# An antibody Fv against a ParB N-terminal domain

We start with an antibody Fv whose light chain rests against the strands and loops of its target, a ParB N-terminal domain-containing protein from Enterobacterales.

The target: MIKYCFNDKSVSFKLADLTYTKKLPTNFQISKKYTQIKSTILAIGLVEPILVFIDRTDNSVKILDGHLRVEALKDLGEDKVNCLISTTYDTYTPNKKLTG

The starting design: VH: EVQLQESGPSLVKPSQTLSLTCSVTGDSITYHDWSWIRKFPGNKLEYMGYIDYKGETYYHPSLKSRISITRDTSKNQYYLQLNSVTTEDTATYYCAREGLEYWGQGTSVTVSS VL: DIVLTQSPATLSVTPGDSVSLSCRASQSVILVLHWYQQKSHESPRLLIKYAEDLASGIPSRFSGSGSGTDFTLSINSVETEDFGMYFCQQVINYPSTFGGGTKLEIK

Predicted complex (target, then binder):
């Protein structure tokens, strides 16, 4: 049986509760990539969930992948987003380092 | 289907070491994190600690000086050792898999002279 | 440690009543809060994950709501098998902690 690195089911988090793990470029909103992301979401919705992990060192839910999609959803007036929570990278597993 | 079963003594004397075994079937212990939780008289639950999929451990700060969680991947078992027990360690002890969807049946341990 | 305060401590109801159980956290747990049921002589049973997500095999009369510090477990039309203890658990912080429980008993 194949073991998954994420929970089986996505969880809907408030966009305001997600913490970024990287800086977005200045003026990313006018980029061709960002415009395409917004257009795709408007046309067919969010196809892939945002990838997140629970960081117990500072009690946050951090984005692993999907920063521009999160920004696009905020621009579109959405409140929540479906996320997959990582089970193999520091959600429940890191020893004292994450919490201590 | 994942199943967990605790085993060990039901009675331990004060100042001795409590040793419990969790036997796991239906899953390899190298794929998940594995926890020990206890329930005191009066229905208070305490998360004692876990051993992760790589074999590294985390312990509740209040227990850190007395607790050890280990595993034997060849037997698909993991273990709780709690040193220098007192009557306040009297509880039902559970082993459980990460996410706490799978629990053992629990084993009642009394610490008494 | 994040303290979870459950209220009421005991709730006496007649089968068919609808009830709500409260769990309040001493600081935000975002959505990372789970609910468990424990009947006499049984292990805890996961009911709700991440505040609102019904666990596998749990009847739809159970539901969860809330975020941040205030959370609610609701049981629509309590059945006789629902009597027992209910616990909340936070998993945002380390160490993970449980609430003190609510006993749901027959009136």
């Amino acid at each position: 049986m194949i073991k998954y690195c994420f929970n089986d089911k996505s969880v809907s988090f408030k966009l305001a509760d997600l913490t970024y793990t990287k800086k977005l470029p200045t003026n990313f909103q006018i980029s061709k990539k960002y415009t395409q992301i917004k257009s795709t979401i408007l046309a067919i919705g969010l196809v892939e969930p945002i990838l997140v992990f629970i960081d117990r060192t500072d009690n946050s839910v951090k984005i692993l992948d999907g920063h521009l999609r999160v920004e696009a959803l905020k621009d579109l007036g959405e409140d929540k987003v479906n996320c997959l929570i990582s089970t193999t990278y520091d959600t429940y597993t890191p020893n004292k380092k994450l919490t201590g | 289907e994942v199943q967990l079963q605790e085993s060990g003594p039901s009675l331990v004397k004060p100042s001795q070491t409590l040793s419990l075994t969790c036997s796991v079937t239906g899953d390899s212990i190298t794929y998940h994190d594995w926890s020990w939780i206890r329930k005191f008289p009066g229905n208070k639950l305490e998360y004692m600690g876990y051993i992760d999929y790589k074999g590294e451990t985390y312990y509740h700060p209040s227990l850190k000086s007395r607790i050890s969680i280990t595993r034997d991947t060849s037997k698909n078992q993991y273990y709780l050792q709690l040193n220098s027990v007192t009557t306040e360690d009297t509880a039902t002890y559970y082993c459980a898999r990460e996410g706490l969807e799978y629990w053992g049946q629990g084993t009642s341990v009394t610490v008494s002279s | 440690d994040i303290v979870l305060t459950q209220s009421p401590a005991t709730l006496s109801v007649t089968p068919g009543d609808s009830v709500s159980l409260s769990c309040r956290a001493s600081q935000s747990v975002i959505l990372v809060l789970h609910w468990y049921q424990q009947k006499s002589h049984e292990s805890p049973r996961l009911l709700i994950k991440y505040a609102e997500d019904l666990a596998s095999g749990i009847p739809s009369r159970f539901s969860g709501s809330g975020s941040g510090t205030d959370f609610t477990l609701s049981i629509n039309s309590v059945e006789t098998e629902d009597f027992g203890m209910y616990f909340c658990q936070q998993v945002i912080n380390y160490p993970s902690t449980f609430g003190g429980g609510t006993k749901l008993e027959i009136k």

Every structure and every effect on binding here comes from computation, not experiment. Numbering is sequential along each chain. Binder residues are marked heavy or light, and all others are the target's.

In CDR-L1, light Ile30 nestles among Phe13, Asp17, Ser60 and Val61, light Leu31 meets Phe13, and light Val32 meets Ile54. In CDR-L2, light Tyr50 covers Val11 and Ile85 and hydrogen-bonds to Asn7. In CDR-L3, light Val91 and light Tyr94 engage Arg56, while light Ile92 and light Asn93 engage Asn59.

## The light-chain footprint and the heavy loops beside it

Our first candidate has proline in place of heavy Asp33 and alanine in place of light Ile30. The predicted hold on the target loosens sharply. Heavy Asp33 has no stable contact to lose, but alanine removes most of the side chain lying against Phe13 and Val61. No reliable complex emerges, and either lost packing or a proline-distorted loop could be responsible.

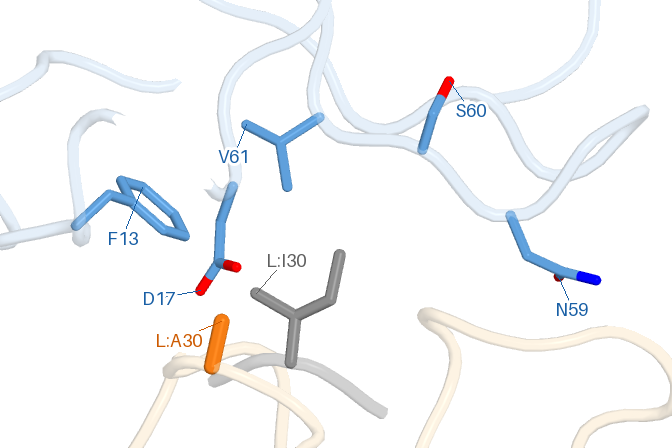
Alanine in place of light Ile30 near Phe13, Asp17 and Val61, with the old side chain gray, the new one orange and target residues blue. Dashes in these pictures mark polar contacts in a single prediction; the text goes by what most predictions agree on, which may be fewer bonds.

With lysine in place of light Asp53 and proline in place of light Val91, the binder is expected to bind far worse. Light Asp53 only grazes Ser10 and Val11, whereas light Val91 hydrogen-bonds through its backbone to Arg56. Proline may disturb that backbone, though the candidate's placement is too uncertain to tell.

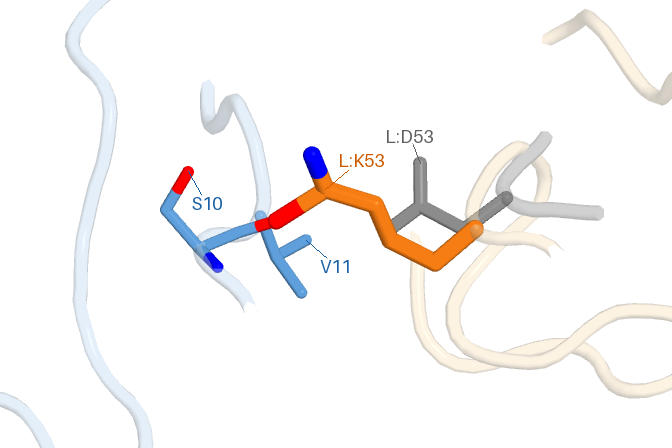
Lysine in place of light Asp53, beside Ser10 and Val11.

In this model, tyrosine in place of heavy Asp52 and isoleucine in place of heavy Thr57 appear to leave the binder much worse at binding. Neither original residue touches the target consistently, and the candidate finds no clear position, so contacts do not explain this.

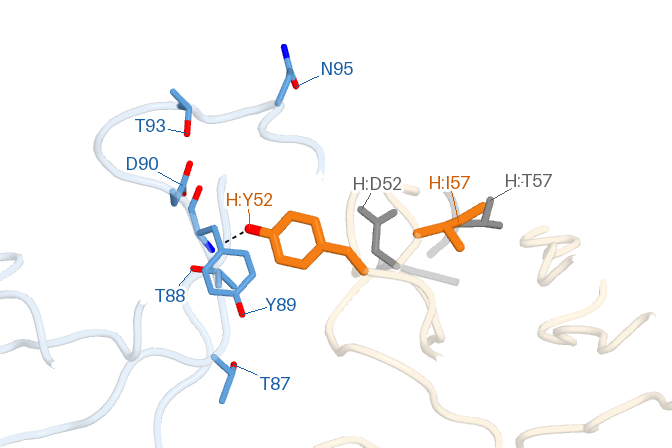
Tyrosine in place of heavy Asp52 and isoleucine in place of heavy Thr57, with Thr88, Tyr89 and Asp90.

For tyrosine in place of light Ile30, the computed verdict is strongly detrimental. This mutation alone leaves the binder without a convincing fit. Perhaps the space among Phe13, Asp17, Ser60 and Val61 cannot take a broad, rigid ring.

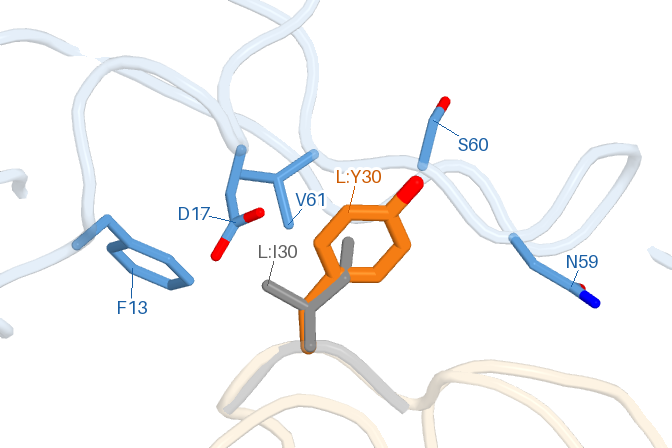
Tyrosine in place of light Ile30, laid onto the earlier pose among Phe13, Asp17, Ser60 and Val61.

Next come isoleucine in place of heavy His32 and tryptophan in place of light Tyr94, and the predicted effect is very unfavorable. Heavy His32 has no regular partner, while light Tyr94 lies against Arg56. A larger ring might crowd that arginine, but we have no trustworthy structure to check.

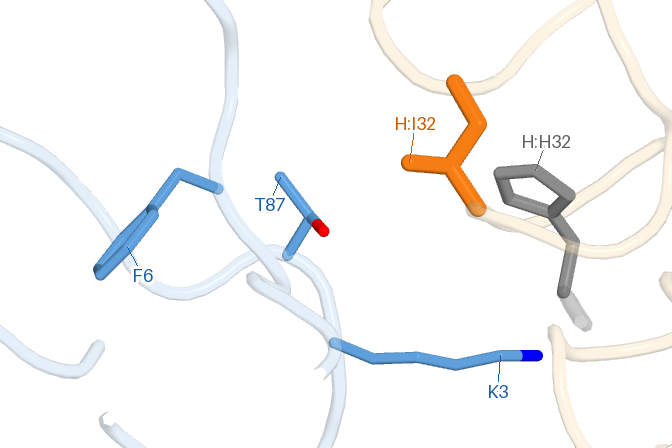
Isoleucine in place of heavy His32, with Lys3, Phe6 and Thr87.

With asparagine in place of both heavy Tyr53 and light Ile92, the modelled grip weakens greatly. Heavy Tyr53 merely brushes Thr88 and Thr93, and light Ile92 leans on Asn59. The candidate never settles convincingly, possibly because both positions give up nonpolar surface.

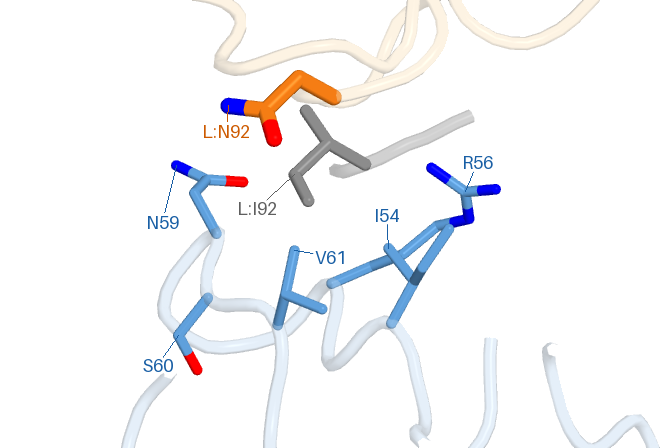
Asparagine in place of light Ile92, near Arg56, Asn59 and Val61.

Put phenylalanine in place of light His34 and isoleucine in place of light Val91, and the prediction is far poorer binding. Of the original pair, only light Val91 holds the target steadily, at Arg56. Extra bulk might displace its backbone, but the new arrangement is unresolved.

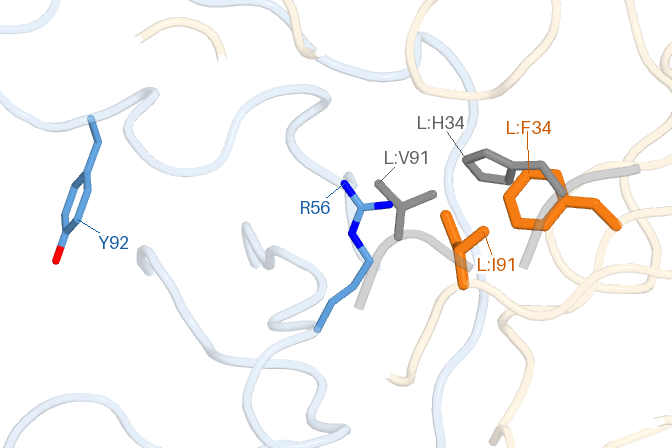
Phenylalanine in place of light His34 and isoleucine in place of light Val91, with Arg56 and Tyr92.

## Around Phe13 and the heavy-chain edge

Aspartate in place of heavy Glu56 and valine in place of light Leu31 appear to make a better binder in the model. Neither heavy-chain acid makes a lasting contact, and valine meets Phe13 as leucine does. The binder shifts, so shorter side chains may let it seat better, though we cannot credit either alone. This becomes the running best.

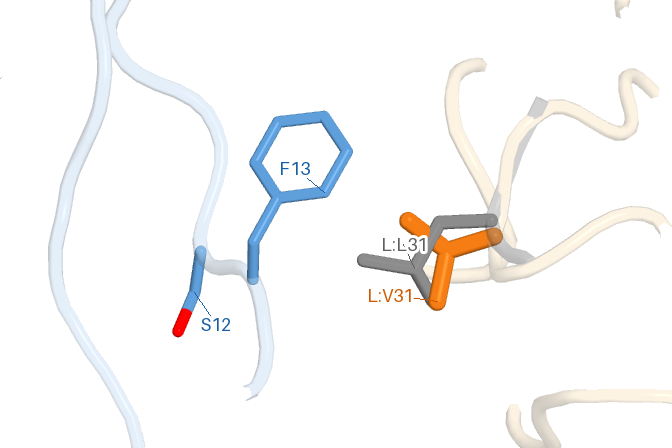
Valine in place of light Leu31, beside Ser12 and Phe13.

For threonine in place of light Ile30 and phenylalanine in place of light Leu54, the computed verdict is severely detrimental. Light Leu54 only skims Lys9, while threonine puts a smaller, more polar group where isoleucine meets Phe13 and Val61. That may cost packing, but no dependable complex confirms it.

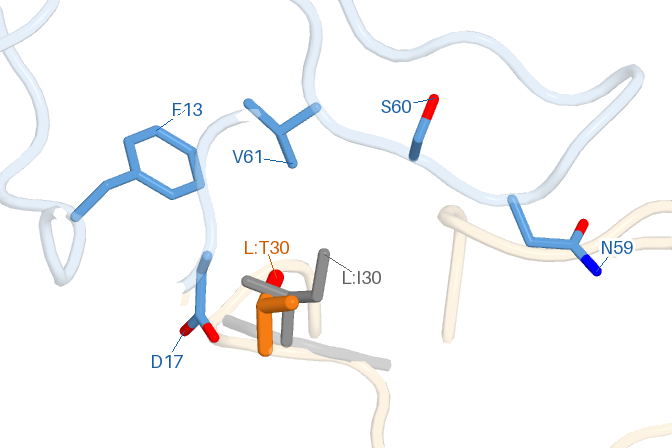
Threonine in place of light Ile30, among Phe13, Asp17 and Val61.

Aspartate in place of both heavy Tyr31 and heavy Tyr53 has an unfavorable predicted effect. In the running best, these rings rest on Met1 and Thr88 respectively. Now the binder moves, heavy Asp31 scarcely reaches Lys3, and heavy Asp53 has no steady partner. Short acids seem poor substitutes for the rings' broad surfaces.

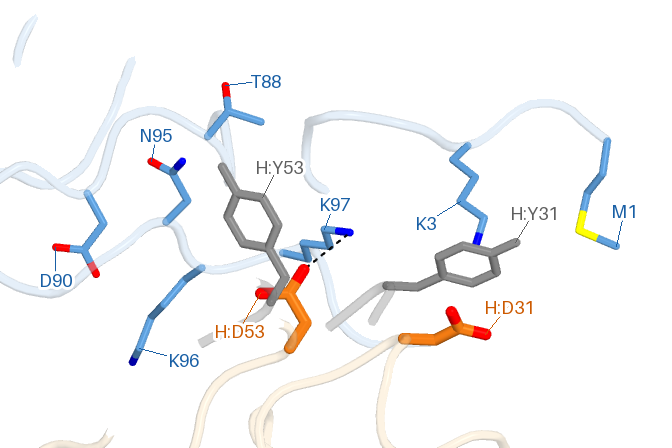
Aspartate in place of heavy Tyr31 and heavy Tyr53, with Met1, Lys3, Thr88 and Asp90.

## Arg56 and the neighbouring strands

With glutamate in place of heavy Asp33, the predicted hold tightens. Aspartate makes no stable contact, but glutamate forms a salt bridge with Arg56 as the binder repositions. One extra methylene probably gives the carboxylate the reach it needs. We carry this mutation forward in the running best.

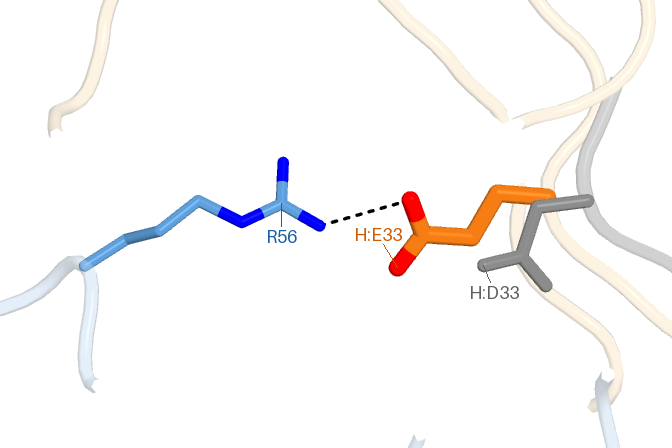
Glutamate in place of heavy Asp33, with Arg56.

With serine in place of light Tyr50, we expect much worse binding. The ring now spans Val11, Ile54 and Ile85, a hydrophobic patch that serine is probably too small and polar to cover. The candidate has no well-defined placement.

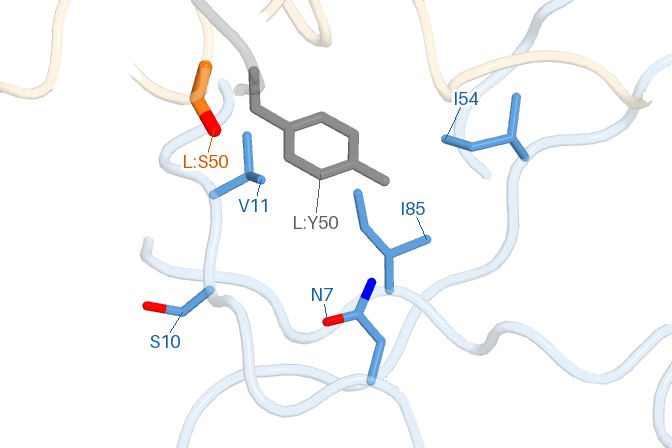
Serine in place of light Tyr50, near Val11, Ile54 and Ile85.

As modelled, asparagine in place of light Ile30 and phenylalanine in place of light Tyr94 leave the binder far worse at binding. Asparagine keeps Phe13 and Asp17 but loses Val61, and phenylalanine hardly reaches Arg56. A shift brings heavy Tyr53 against Asp90, apparently without making up for those losses.

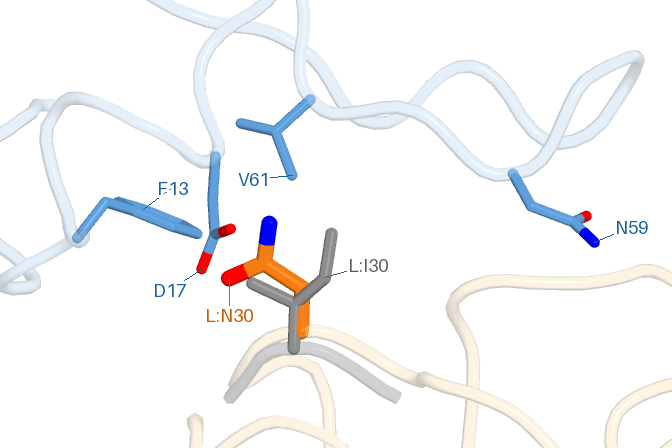
Asparagine in place of light Ile30, with Phe13, Asp17, Asn59 and Val61.

For aspartate in place of heavy Glu33 and methionine in place of heavy Glu98, the computed verdict is highly detrimental. The first shortens the acid that reaches Arg56, and the second removes a charge that just grazes Thr87. No credible complex remains. Losing the salt bridge probably contributes, but earlier designs manage with aspartate, so methionine may matter too.

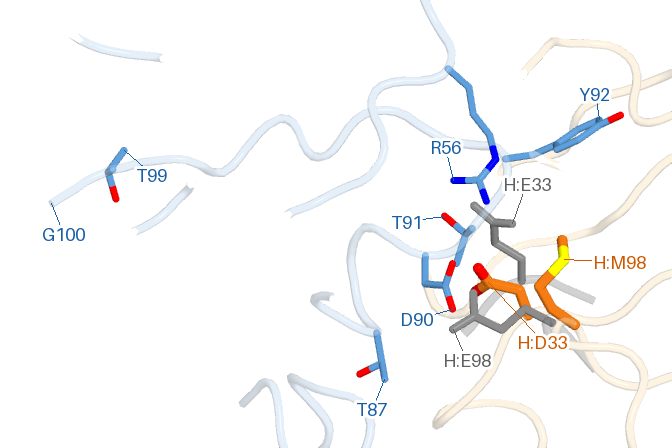
Aspartate in place of heavy Glu33 and methionine in place of heavy Glu98, with Arg56, Thr87 and Asp90.

Lysine in place of light Ile30 and serine in place of light Val91 have a favorable predicted effect. The binder shifts, and lysine lies along Asp17 and hydrogen-bonds to the backbone of Asn59, giving up isoleucine's contact with Phe13. Serine, like valine before it, only brushes Ile54 and Arg56. A flexible, positive side chain plausibly suits this acidic edge, though neither mutation is tested alone. Both join the running best.

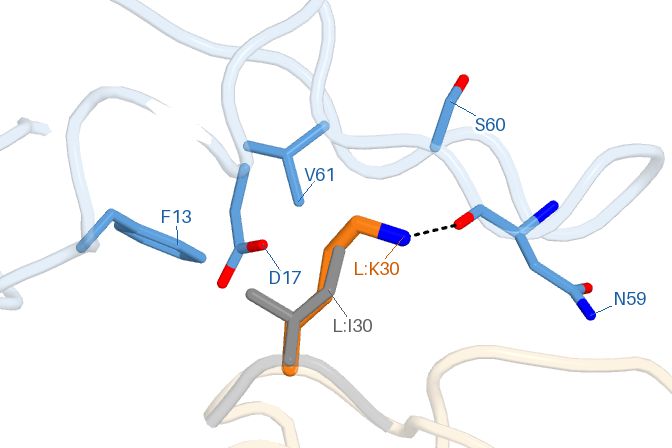
Lysine in place of light Ile30, near Phe13, Asp17 and Asn59.

With valine in place of light Tyr50 and phenylalanine in place of light Tyr94, the modelled hold loosens. Valine meets Phe6, Val11 and Phe13 but lets go of Ile54 and Ile85. Phenylalanine stays on Arg56, and light Asn93 gains a hydrogen bond to that arginine's backbone, so the uncovered hydrophobic patch is the likelier cause.

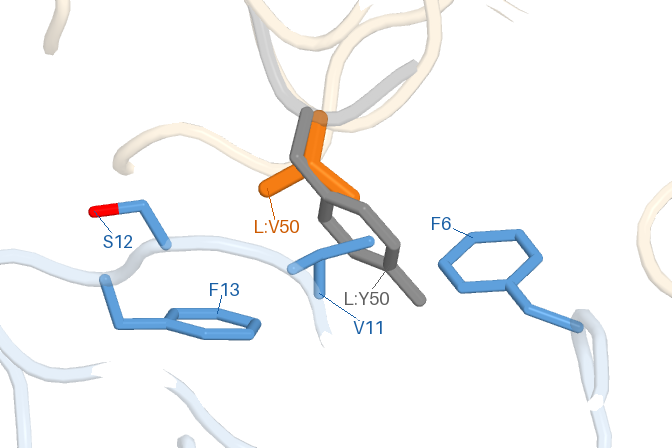
Valine in place of light Tyr50 near Phe6, Val11 and Phe13, with the old binder laid onto the new pose.

Put leucine in place of light Val31 and isoleucine in place of light Val32, and the binder is predicted to bind far worse. Leucine still meets Phe13, and isoleucine keeps Ile54 while adding Phe13. The contacts alone do not explain the drop, though crowding around Phe13 is possible.

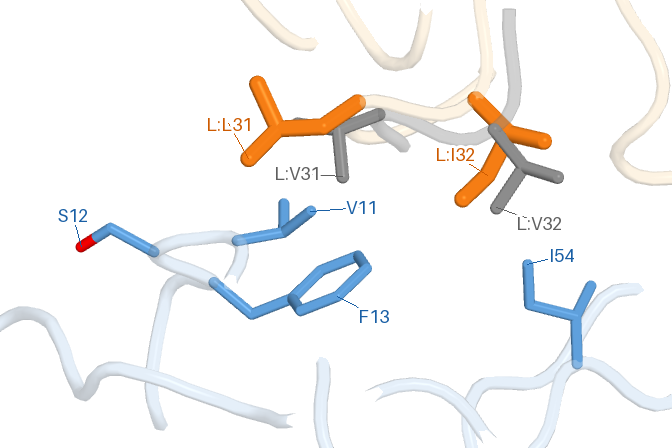
Leucine in place of light Val31 and isoleucine in place of light Val32, beside Phe13 and Ile54.

## CDR-L2 and the Lys9 loop

In this model, valine in place of light Asp53 and arginine in place of light Leu54 appear to improve binding. Beforehand, the aspartate skims Ser10 and Val11, and the leucine has no firm contact. Now valine rests against Lys9 and arginine's backbone hydrogen-bonds to it, which seems to outweigh a lost hydrogen bond between light Asn93 and Asn59. Because the new bond uses the backbone, it tells us little about arginine's charge. Both mutations are kept.

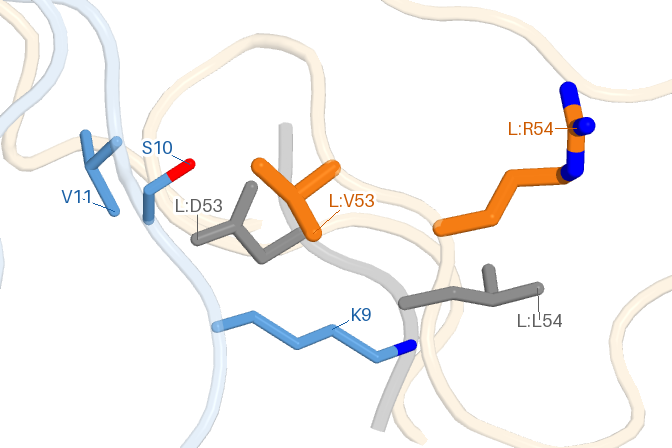
Valine in place of light Asp53 and arginine in place of light Leu54, with Lys9, Ser10 and Val11.

## The whole interface

That candidate is the best overall, with a confidently modelled interface and far better predicted binding than the start. It carries heavy Glu33, heavy Asp56, light Lys30, light Val31, light Val53, light Arg54 and light Ser91.

The final design: VH: EVQLQESGPSLVKPSQTLSLTCSVTGDSITYHEWSWIRKFPGNKLEYMGYIDYKGDTYYHPSLKSRISITRDTSKNQYYLQLNSVTTEDTATYYCAREGLEYWGQGTSVTVSS VL: DIVLTQSPATLSVTPGDSVSLSCRASQSVKVVLHWYQQKSHESPRLLIKYAEVRASGIPSRFSGSGSGTDFTLSINSVETEDFGMYFCQQSINYPSTFGGGTKLEIK

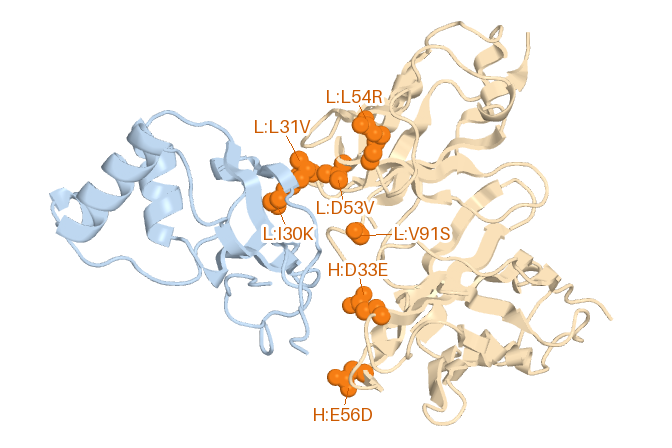
The final complex, with the target pale blue, the binder pale orange and side chains that differ from the start as orange spheres.

So what does this target want? On its strands, the predictions favor a broad aromatic ring at light Tyr50, covering Val11, Ile54 and Ile85, and compact hydrophobic side chains at light Val31 and light Val32, against Phe13 and Ile54. Around Arg56, they favor the longer acid of heavy Glu33, alongside packing and hydrogen bonds from heavy Tyr50 and light Tyr94.

At the edges, the favored design sets a long, positive light Lys30 by Asp17, Val61 and the Asn59 backbone. Light Ile92 and light Asn93 rest on Asn59, light Val53 and the backbone of light Arg54 engage Lys9, and heavy Tyr31 lies on Lys3.

The predictions argue most directly against serine in place of light Tyr50 and tyrosine in place of light Ile30. More tentatively, since these mutations come in pairs, they discourage loop prolines, extra bulk beside Phe13, small side chains at light position 30, and acids in place of heavy Tyr31 and heavy Tyr53.